Designing a minibinder for an AraC effector-binding domain

The target is an AraC effector-binding domain-containing protein from Bacillaceae.

Target sequence: MKMNQVEILERDELKLVGFSVNDSLNHIMNNRTVGKLREELFDRKYEVANRKGEGIYLIQIYPDCQWTPDVPYTHIVAAEVTSYGDLPKGMIKHSVPAGRFAKFVHKGPESEIGDTYDVINEYSLRKFDIEYWKDIYALESPNSQIEIYIPVKQDKNRT

Starting binder: NKNEKEAKAFIEKRKQIKKDFKEMLEKGLGKDRELLGYFQNMFLLFRRMPRFVAQVKRLRRRR

Predicted complex (target, then binder):
Amino acid sequence: MKMNQVEILERDELKLVGFSVNDSLNHIMNNRTVGKLREELFDRKYEVANRKGEGIYLIQIYPDCQWTPDVPYTHIVAAEVTSYGDLPKGMIKHSVPAGRFAKFVHKGPESEIGDTYDVINEYSLRKFDIEYWKDIYALESPNSQIEIYIPVKQDKNRT
Amino acid sequence: NKNEKEAKAFIEKRKQIKKDFKEMLEKGLGKDRELLGYFQNMFLLFRRMPRFVAQVKRLRRRR
């Protein structure tokens, strides 16, 4: 099902430095391997050379096969940089190419984010998605907003 | 099948997690760091499992 009023925009390349985990959802939940990555990144943000802005990004990258909770996917929590410098210990770099994205905004607490993903998944089962967190410590506020970007296919008339 | 059973189980699990989170807040435990940490980890399910549920729904429609 395709929504008629989805905001579409162009984004420049997004250069990211942070933590990456490739694992299944079930393994992550049993071992709690990602639960503190946002806080660890926040505590170490001053180690990230050329960091741009104050927010934190979540990238979720899905494999080509049908995803289940036992199939590994990539979970990245990272800060944006203007250019890559030396990487802090345990951090990686990840670039999202410039391109066209559909933008969704989850308004309200992170605890309700599943309702927004229900809408997104009716629109697209994409290769990856991007979340932007302005303040990781305010995500349960009723006024919280999480920006979510998903890639859209370019057509042959892009000029 | 296994994927349909797992998708149904998640729907019920999401309801229970939301209920437990609301009860924690109603009991005035919203500043308990360990409980908040537990629920923030559970919100990972809310991001990822909806994709699995959507895939199962699409496959049922195509059959």
């Amino acid at each position: 099902m395709k929504m008629n009023q989805v905001e579409i925009l162009e984004r420049d390349e997004l250069k990211l430095v942070g933590f990456s985990v490739n694992d299944s959802l079930n393994h992550i939940m049993n071992n709690r391997t990602v639960g503190k990555l946002r806080e660890e990144l926040f505590d170490r943000k001053y180690e990230v050379a050329n960091r741009k802005g104050e927010g934190i990004y979540l990238i979720q990258i899905y494999p080509d096969c049908q995803w289940t909770p036992d199939v590994p996917y990539t979970h990245i929590v990272a800060a944006e940089v203007t250019s890559y410098g030396d990487l802090p210990k345990g951090m990686i770099k990840h670039s999202v190419p410039a391109g066209r994205f559909a933008k969704f905004v989850h308004k309200g607490p992170e605890s309700e984010i599943g309702d927004t993903y229900d809408v997104i998944n009716e629109y697209s089962l994409r290769k990856f998605d991007i979340e932007y967190w302005k303040d990781i410590y305010a995500l349960e506020s009723p006024n919280s907003q999480i920006e979510i970007y998903i890639p859209v296919k370019q057509d042959k008339n892009r000029t | 099948n296994k994927n349909e059973k797992e998708a149904k189980a998640f729907i019920e699990k999401r309801k229970q997690i939301k209920k437990d989170f609301k009860e924690m807040l109603e009991k005035g435990l919203g500043k308990d760091r360990e409980l908040l940490g537990y629920f923030q980890n559970m919100f990972l399910l809310f991001r990822r499992m909806p994709r699995f549920v959507a895939q199962v729904k699409r496959l049922r429609r195509r059959r």

All structures and binding effects here are model predictions, and experiments might show something different.

1. Q: Is predicted binding lower or higher after L45V, in the binder's second helix? A: Higher, so Val45 is carried forward. Leucine lies against the target's Leu25 and Met29; valine keeps both and adds Ile28. The smaller side chain may let the binder settle closer, since its Phe10 and Lys13 now meet the target's Met29 too.

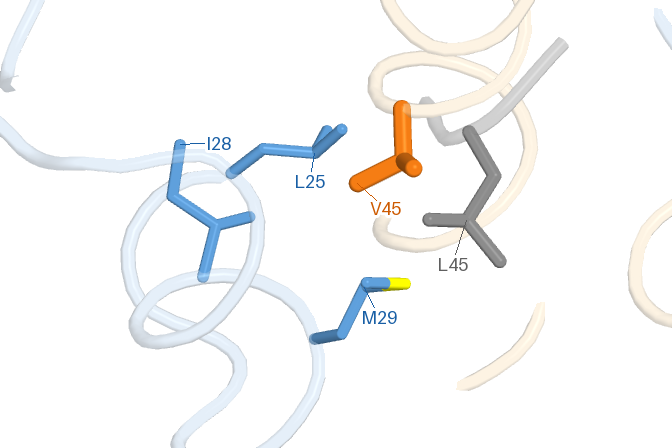
L45V beside target Leu25, Ile28 and Met29, with the old side chain gray, the new one orange and the target's residues blue. The close-ups each come from a single predicted structure, whose polar contacts are dashed; the description keeps to bonds found in a majority of the models.

2. Q: Assume F10K is introduced in the first helix. Is binding predicted to drop? A: Yes, steeply, and we keep Phe10. Its ring rests on the target's Met29 and Pro69, whereas the lysine variant cannot be placed reliably. A charge probably suits this greasy patch poorly.

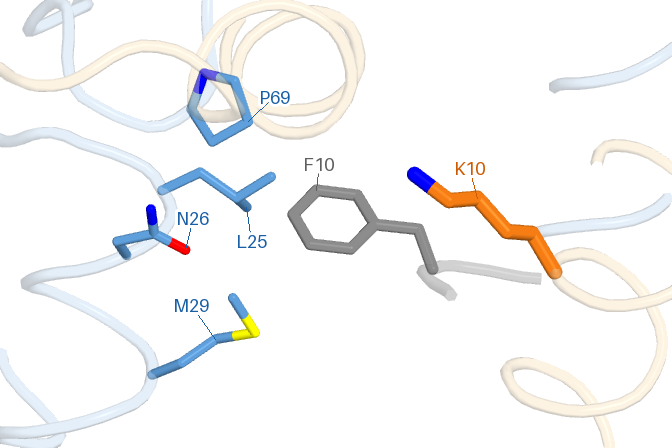
F10K, overlaid on the earlier pose, with target Leu25, Met29 and Pro69.

3. Q: Is Q40Y, in the second helix, a predicted upgrade? A: No, a large downgrade. Gln40 only grazes the target's Gly35, Arg38 and Glu39, yet with tyrosine no dependable complex emerges. Perhaps the ring lacks room, though such light contacts leave the cause open.

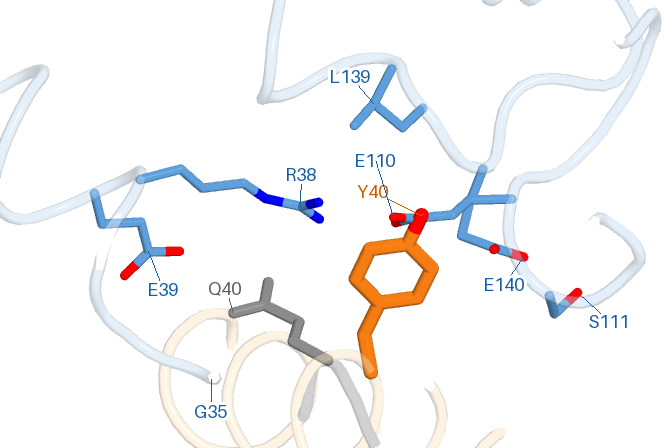
Q40Y, overlaid on the earlier pose, with target Gly35, Arg38 and Glu39.

4. Q: Does E6Q, in the first helix, do anything to predicted binding? A: Yes, it strengthens it, and Gln6 joins the best design so far. Both side chains touch the target's Pro69, so packing does not explain the gain. Losing the charge may help, as Glu6 sits near the target's Asp70 in the starting design.

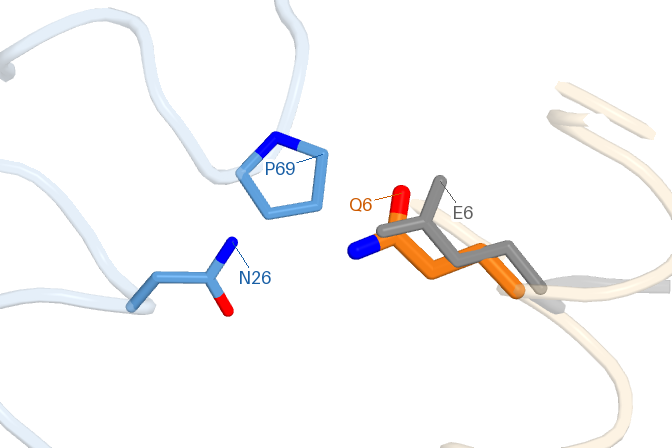
E6Q with target Asn26 and Pro69.

5. Q: Is R48L, in the second helix, a gain or a loss for predicted binding? A: Seemingly neither, so Arg48 stays. Arginine lies among the target's Leu25, Tyr62, Trp67 and Tyr73 and hydrogen-bonds to its Gln60. Leucine gives up Gln60 but keeps the rest, suggesting that this largely aromatic pocket does not need a charged partner.

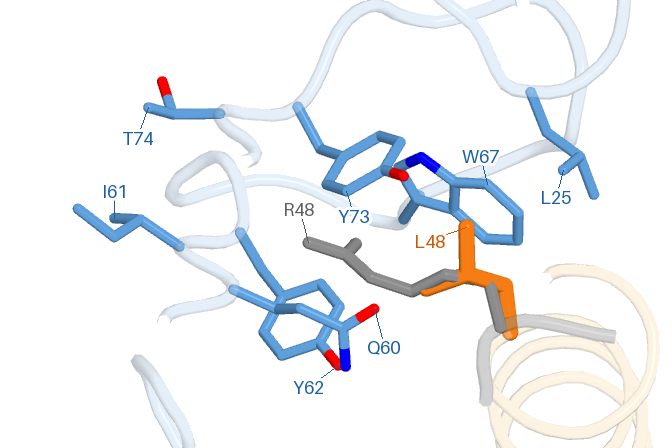
R48L with target Leu25, Gln60, Tyr62, Trp67 and Tyr73.

6. Q: Would you keep or drop F21R, in the first helix? A: Drop it; predicted binding suffers badly. Phe21 leans on the target's Ser111 and Glu140. Arginine makes a hydrogen bond to the first and a salt bridge to the second, but these apparently cannot make up for the flat ring.

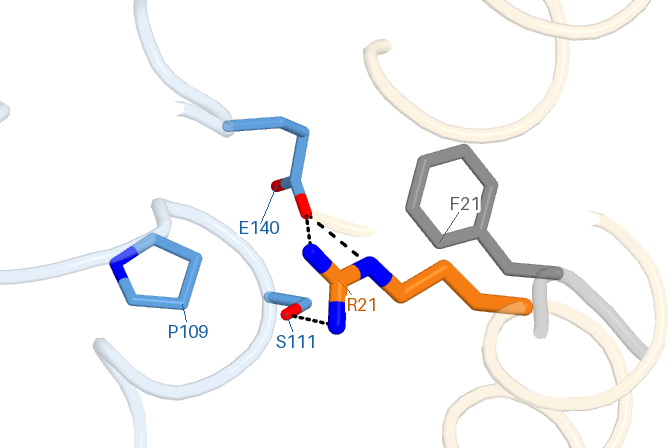
F21R with target Ser111 and Glu140.

7. Q: Is predicted binding lower or higher after K18E, in the first helix? A: Lower, and Lys18 remains. It forms a salt bridge with the target's Glu112, whereas glutamate merely brushes the target's Ser111. Reversing the charge beside an acidic surface likely turns attraction into repulsion.

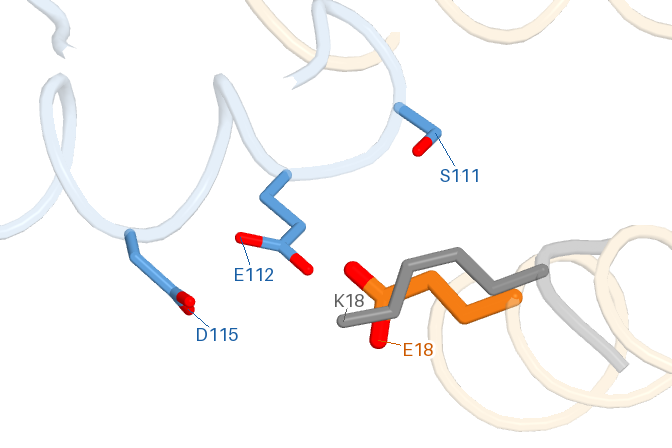
K18E with target Ser111, Glu112 and Asp115.

8. Q: Assume R58L is introduced in the second helix. Is binding predicted to drop? A: Yes, so we retain Arg58. It hydrogen-bonds to the backbone of the target's Asn121 and Glu122 and rests on its Leu125. Leucine's side chain cannot donate those bonds and hardly reaches Leu125, which probably accounts for the loss.

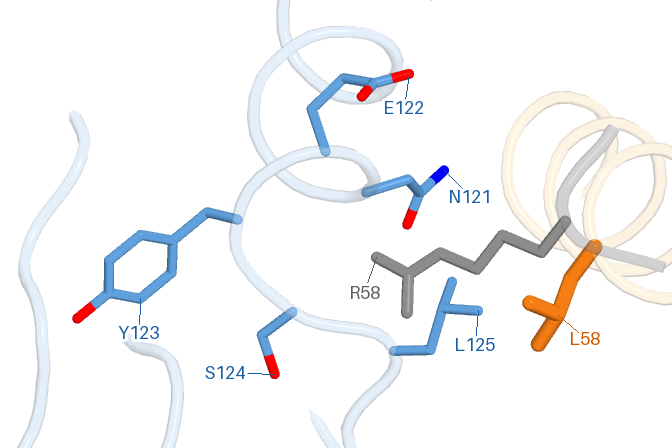
R58L with target Asn121, Glu122 and Leu125.

9. Q: Is F43L, in the second helix, a predicted upgrade? A: No, a severe downgrade. Phenylalanine and leucine both contact the target's Glu110 and Ser111, so the partners alone do not explain it. The broad ring may simply cover this surface better.

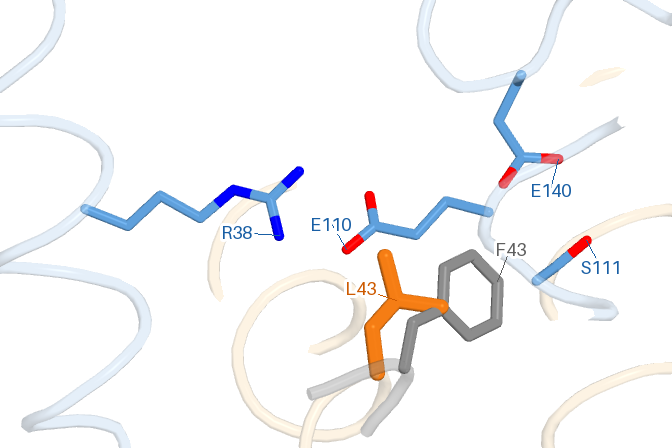
F43L with target Glu110, Ser111 and Glu140.

10. Q: Does R48P do anything to predicted binding? A: Yes, it strengthens it greatly, and Pro48 is carried forward. Proline keeps arginine's contacts with the target's Leu25, Trp67 and Tyr73, while losing Gln60 and Tyr62. Since leucine here is neutral, shedding the charge seems insufficient as an explanation. Proline's compact ring or its constraint on the backbone may matter, but the contacts cannot tell us.

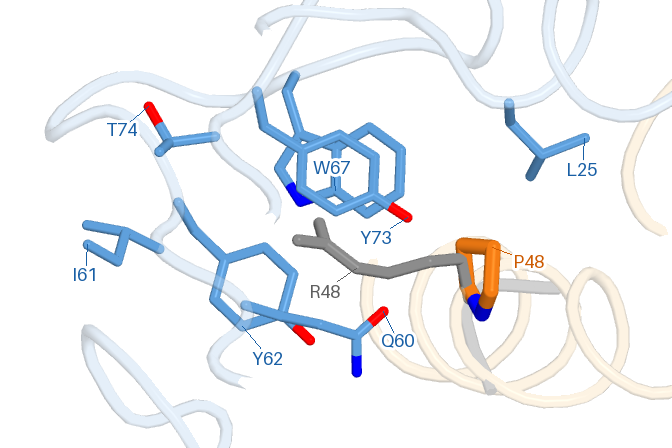
R48P with target Leu25, Gln60, Tyr62, Trp67 and Tyr73.

11. Q: Is A54S, in the second helix, a gain or a loss for predicted binding? A: Seemingly a loss, so Ala54 stays. Alanine sits against the target's Asn121; serine only skims the target's Leu125. The binder also moves, breaking the salt bridge from its Arg14 to the target's Asp115. A hydroxyl may fit this close contact poorly.

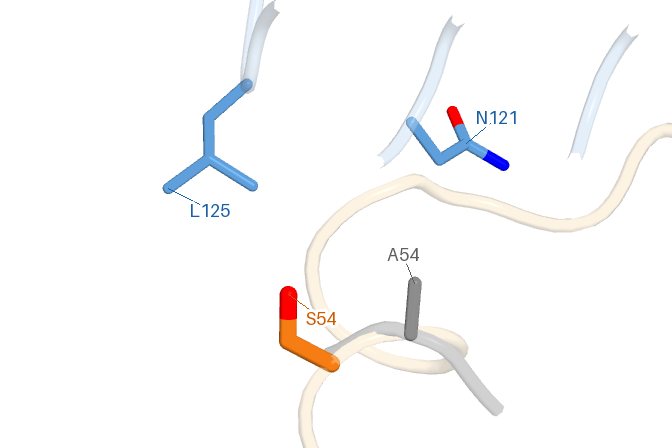
A54S with target Asn121 and Leu125.

12. Q: Would you keep or drop R14M, in the first helix? A: Drop it; predicted binding falls sharply. Arg14 lies over the target's Gly114 and forms salt bridges with its Asp115 and Asp118. Uncharged methionine can make neither bridge, which may be why the variant finds no convincing position on the target.

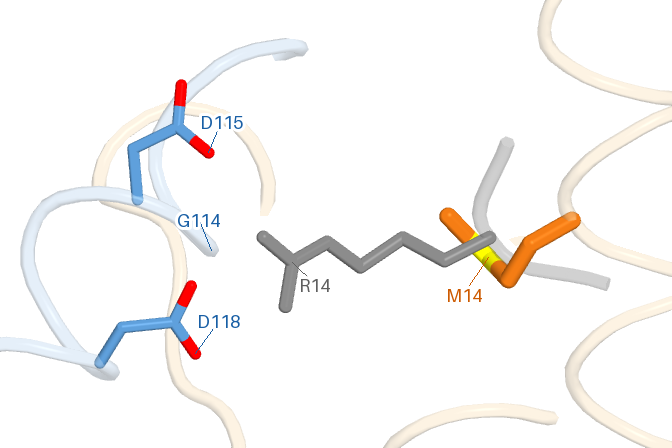
R14M, overlaid on the earlier pose, with target Gly114, Asp115 and Asp118.

13. Q: Is predicted binding lower or higher after R47Y, in the second helix? A: Far lower, and Arg47 remains. Although close to the target's positive Arg38, it pairs with the target's Glu110 and Glu131 and lies along Ile113 and Tyr117. With tyrosine the binding mode becomes uncertain, plausibly because a neutral ring cannot satisfy the two acids.

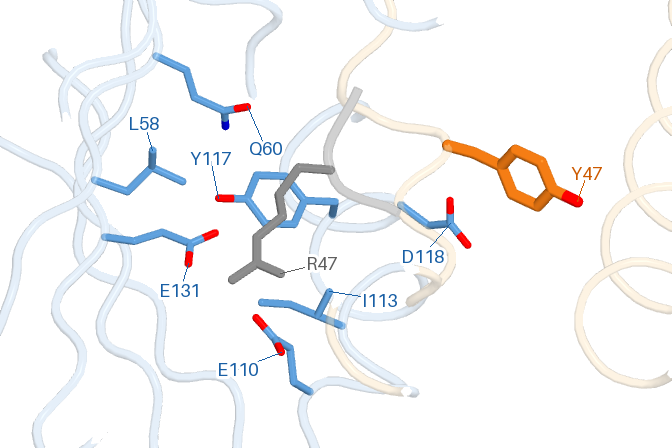
R47Y, overlaid on the earlier pose, with target Glu110, Ile113, Tyr117 and Glu131.

14. Q: Assume F21L is introduced. Is binding predicted to drop? A: Yes, heavily, so we keep Phe21. Leucine scarcely reaches the target's Ser111 and Glu140, where the ring fits closely, and the binder shifts. With arginine also faring poorly, this position appears to need the ring's shape, beyond just a hydrophobic or long side chain.

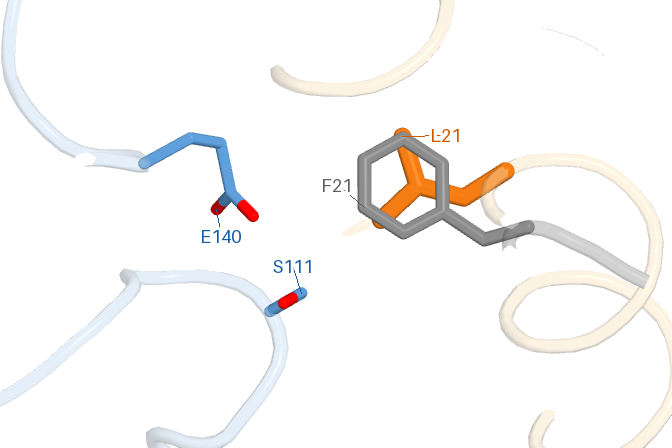
F21L with target Ser111 and Glu140.

15. Q: Is R14K a predicted upgrade? A: No, a major downgrade. Lysine keeps the charge but loses the salt bridges to the target's Asp115 and Asp118, and only grazes its Gly114. Taken with methionine, this suggests that spanning the two aspartates takes arginine's reach and forked, charged tip.

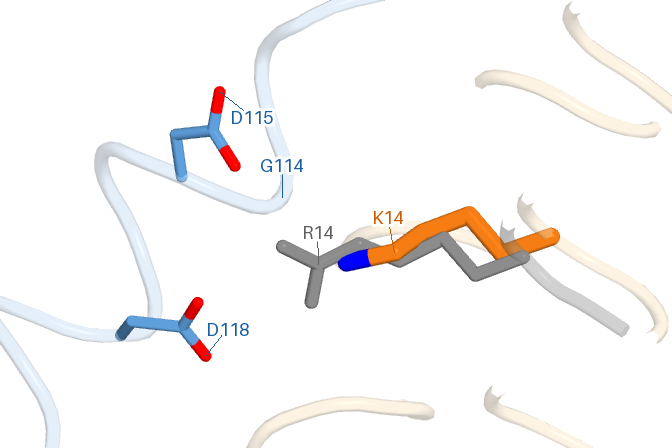
R14K with target Gly114, Asp115 and Asp118.

16. Q: Does F43Y do anything to predicted binding? A: Yes, it weakens it, and Phe43 stays. Both rings touch the target's Glu110, Ser111 and Glu140, so the contacts give no clear reason. Tyrosine costs less than leucine does on the earlier design, hinting that the ring matters and that an added hydroxyl is awkward here.

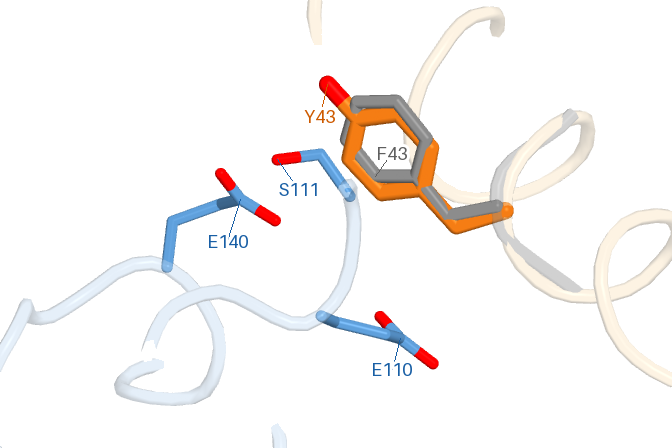
F43Y with target Glu110, Ser111 and Glu140.

17. Q: Is R51Q, in the second helix, a gain or a loss for predicted binding? A: Seemingly a loss, so we retain Arg51. It touches the target's Tyr62, Trp67, Asn121 and Leu125, and hydrogen-bonds to the backbone of Leu125 and Arg126. Glutamine, probably too short for that role, bonds instead to the target's Pro63 backbone. The binder shifts, and its Arg14 loses both salt bridges.

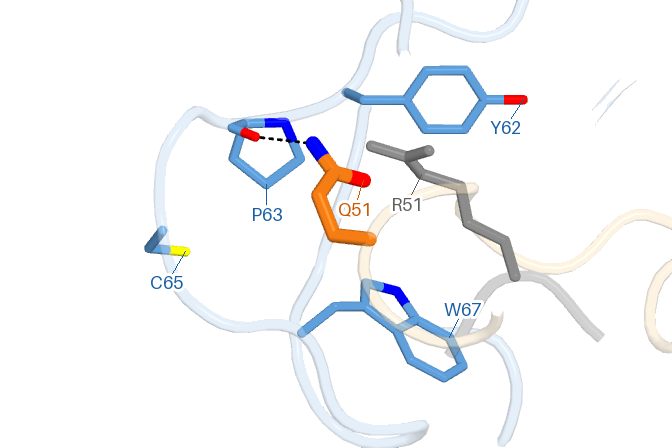
R51Q, with the old binder overlaid on the new pose, beside target Tyr62, Pro63 and Trp67.

The best design overall combines L45V, E6Q and R48P. It is predicted to bind far better than the start, with a confidently modelled interface.

Final binder: NKNEKQAKAFIEKRKQIKKDFKEMLEKGLGKDRELLGYFQNMFLVFRPMPRFVAQVKRLRRRR

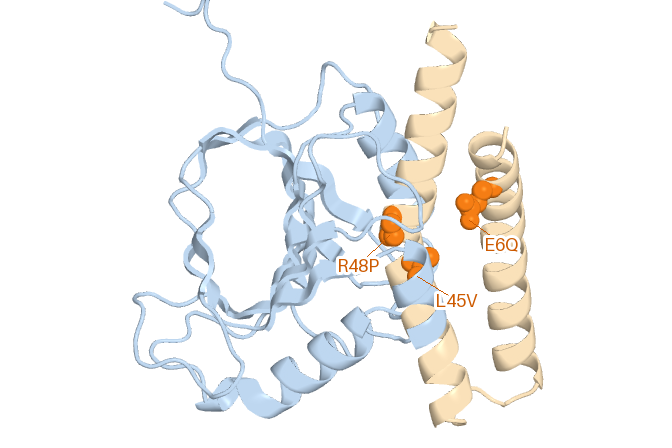
The final complex, with the target pale blue, the binder pale orange and the side chains that differ from the start as orange spheres.

What does this target want from a binder? On its hydrophobic side, around target Leu25, Met29, Trp67, Pro69 and Tyr73, the predictions favor phenylalanine at binder position 10, compact valine at 45, proline at 48 and neutral glutamine at 6. Over target Glu110, Ser111 and Glu140, they favor phenylalanine at both 21 and 43.

They also favor positive side chains that reach the target's acids: binder Arg14 for Asp115 and Asp118, Lys18 for Glu112, and Arg47 for Glu110 and Glu131. The binder's Arg51 and Arg58 supply hydrogen bonds to the target's backbone, with small Ala54 between them.

The predictions argue against shortening or neutralizing these four arginines, reversing the charge at 18, placing a charge at 10 or 21, putting a bulky ring at 40, or adding a hydroxyl at 43 or 54. Even conservative replacements, such as lysine at 14 or leucine at 21 or 43, carry a large predicted cost.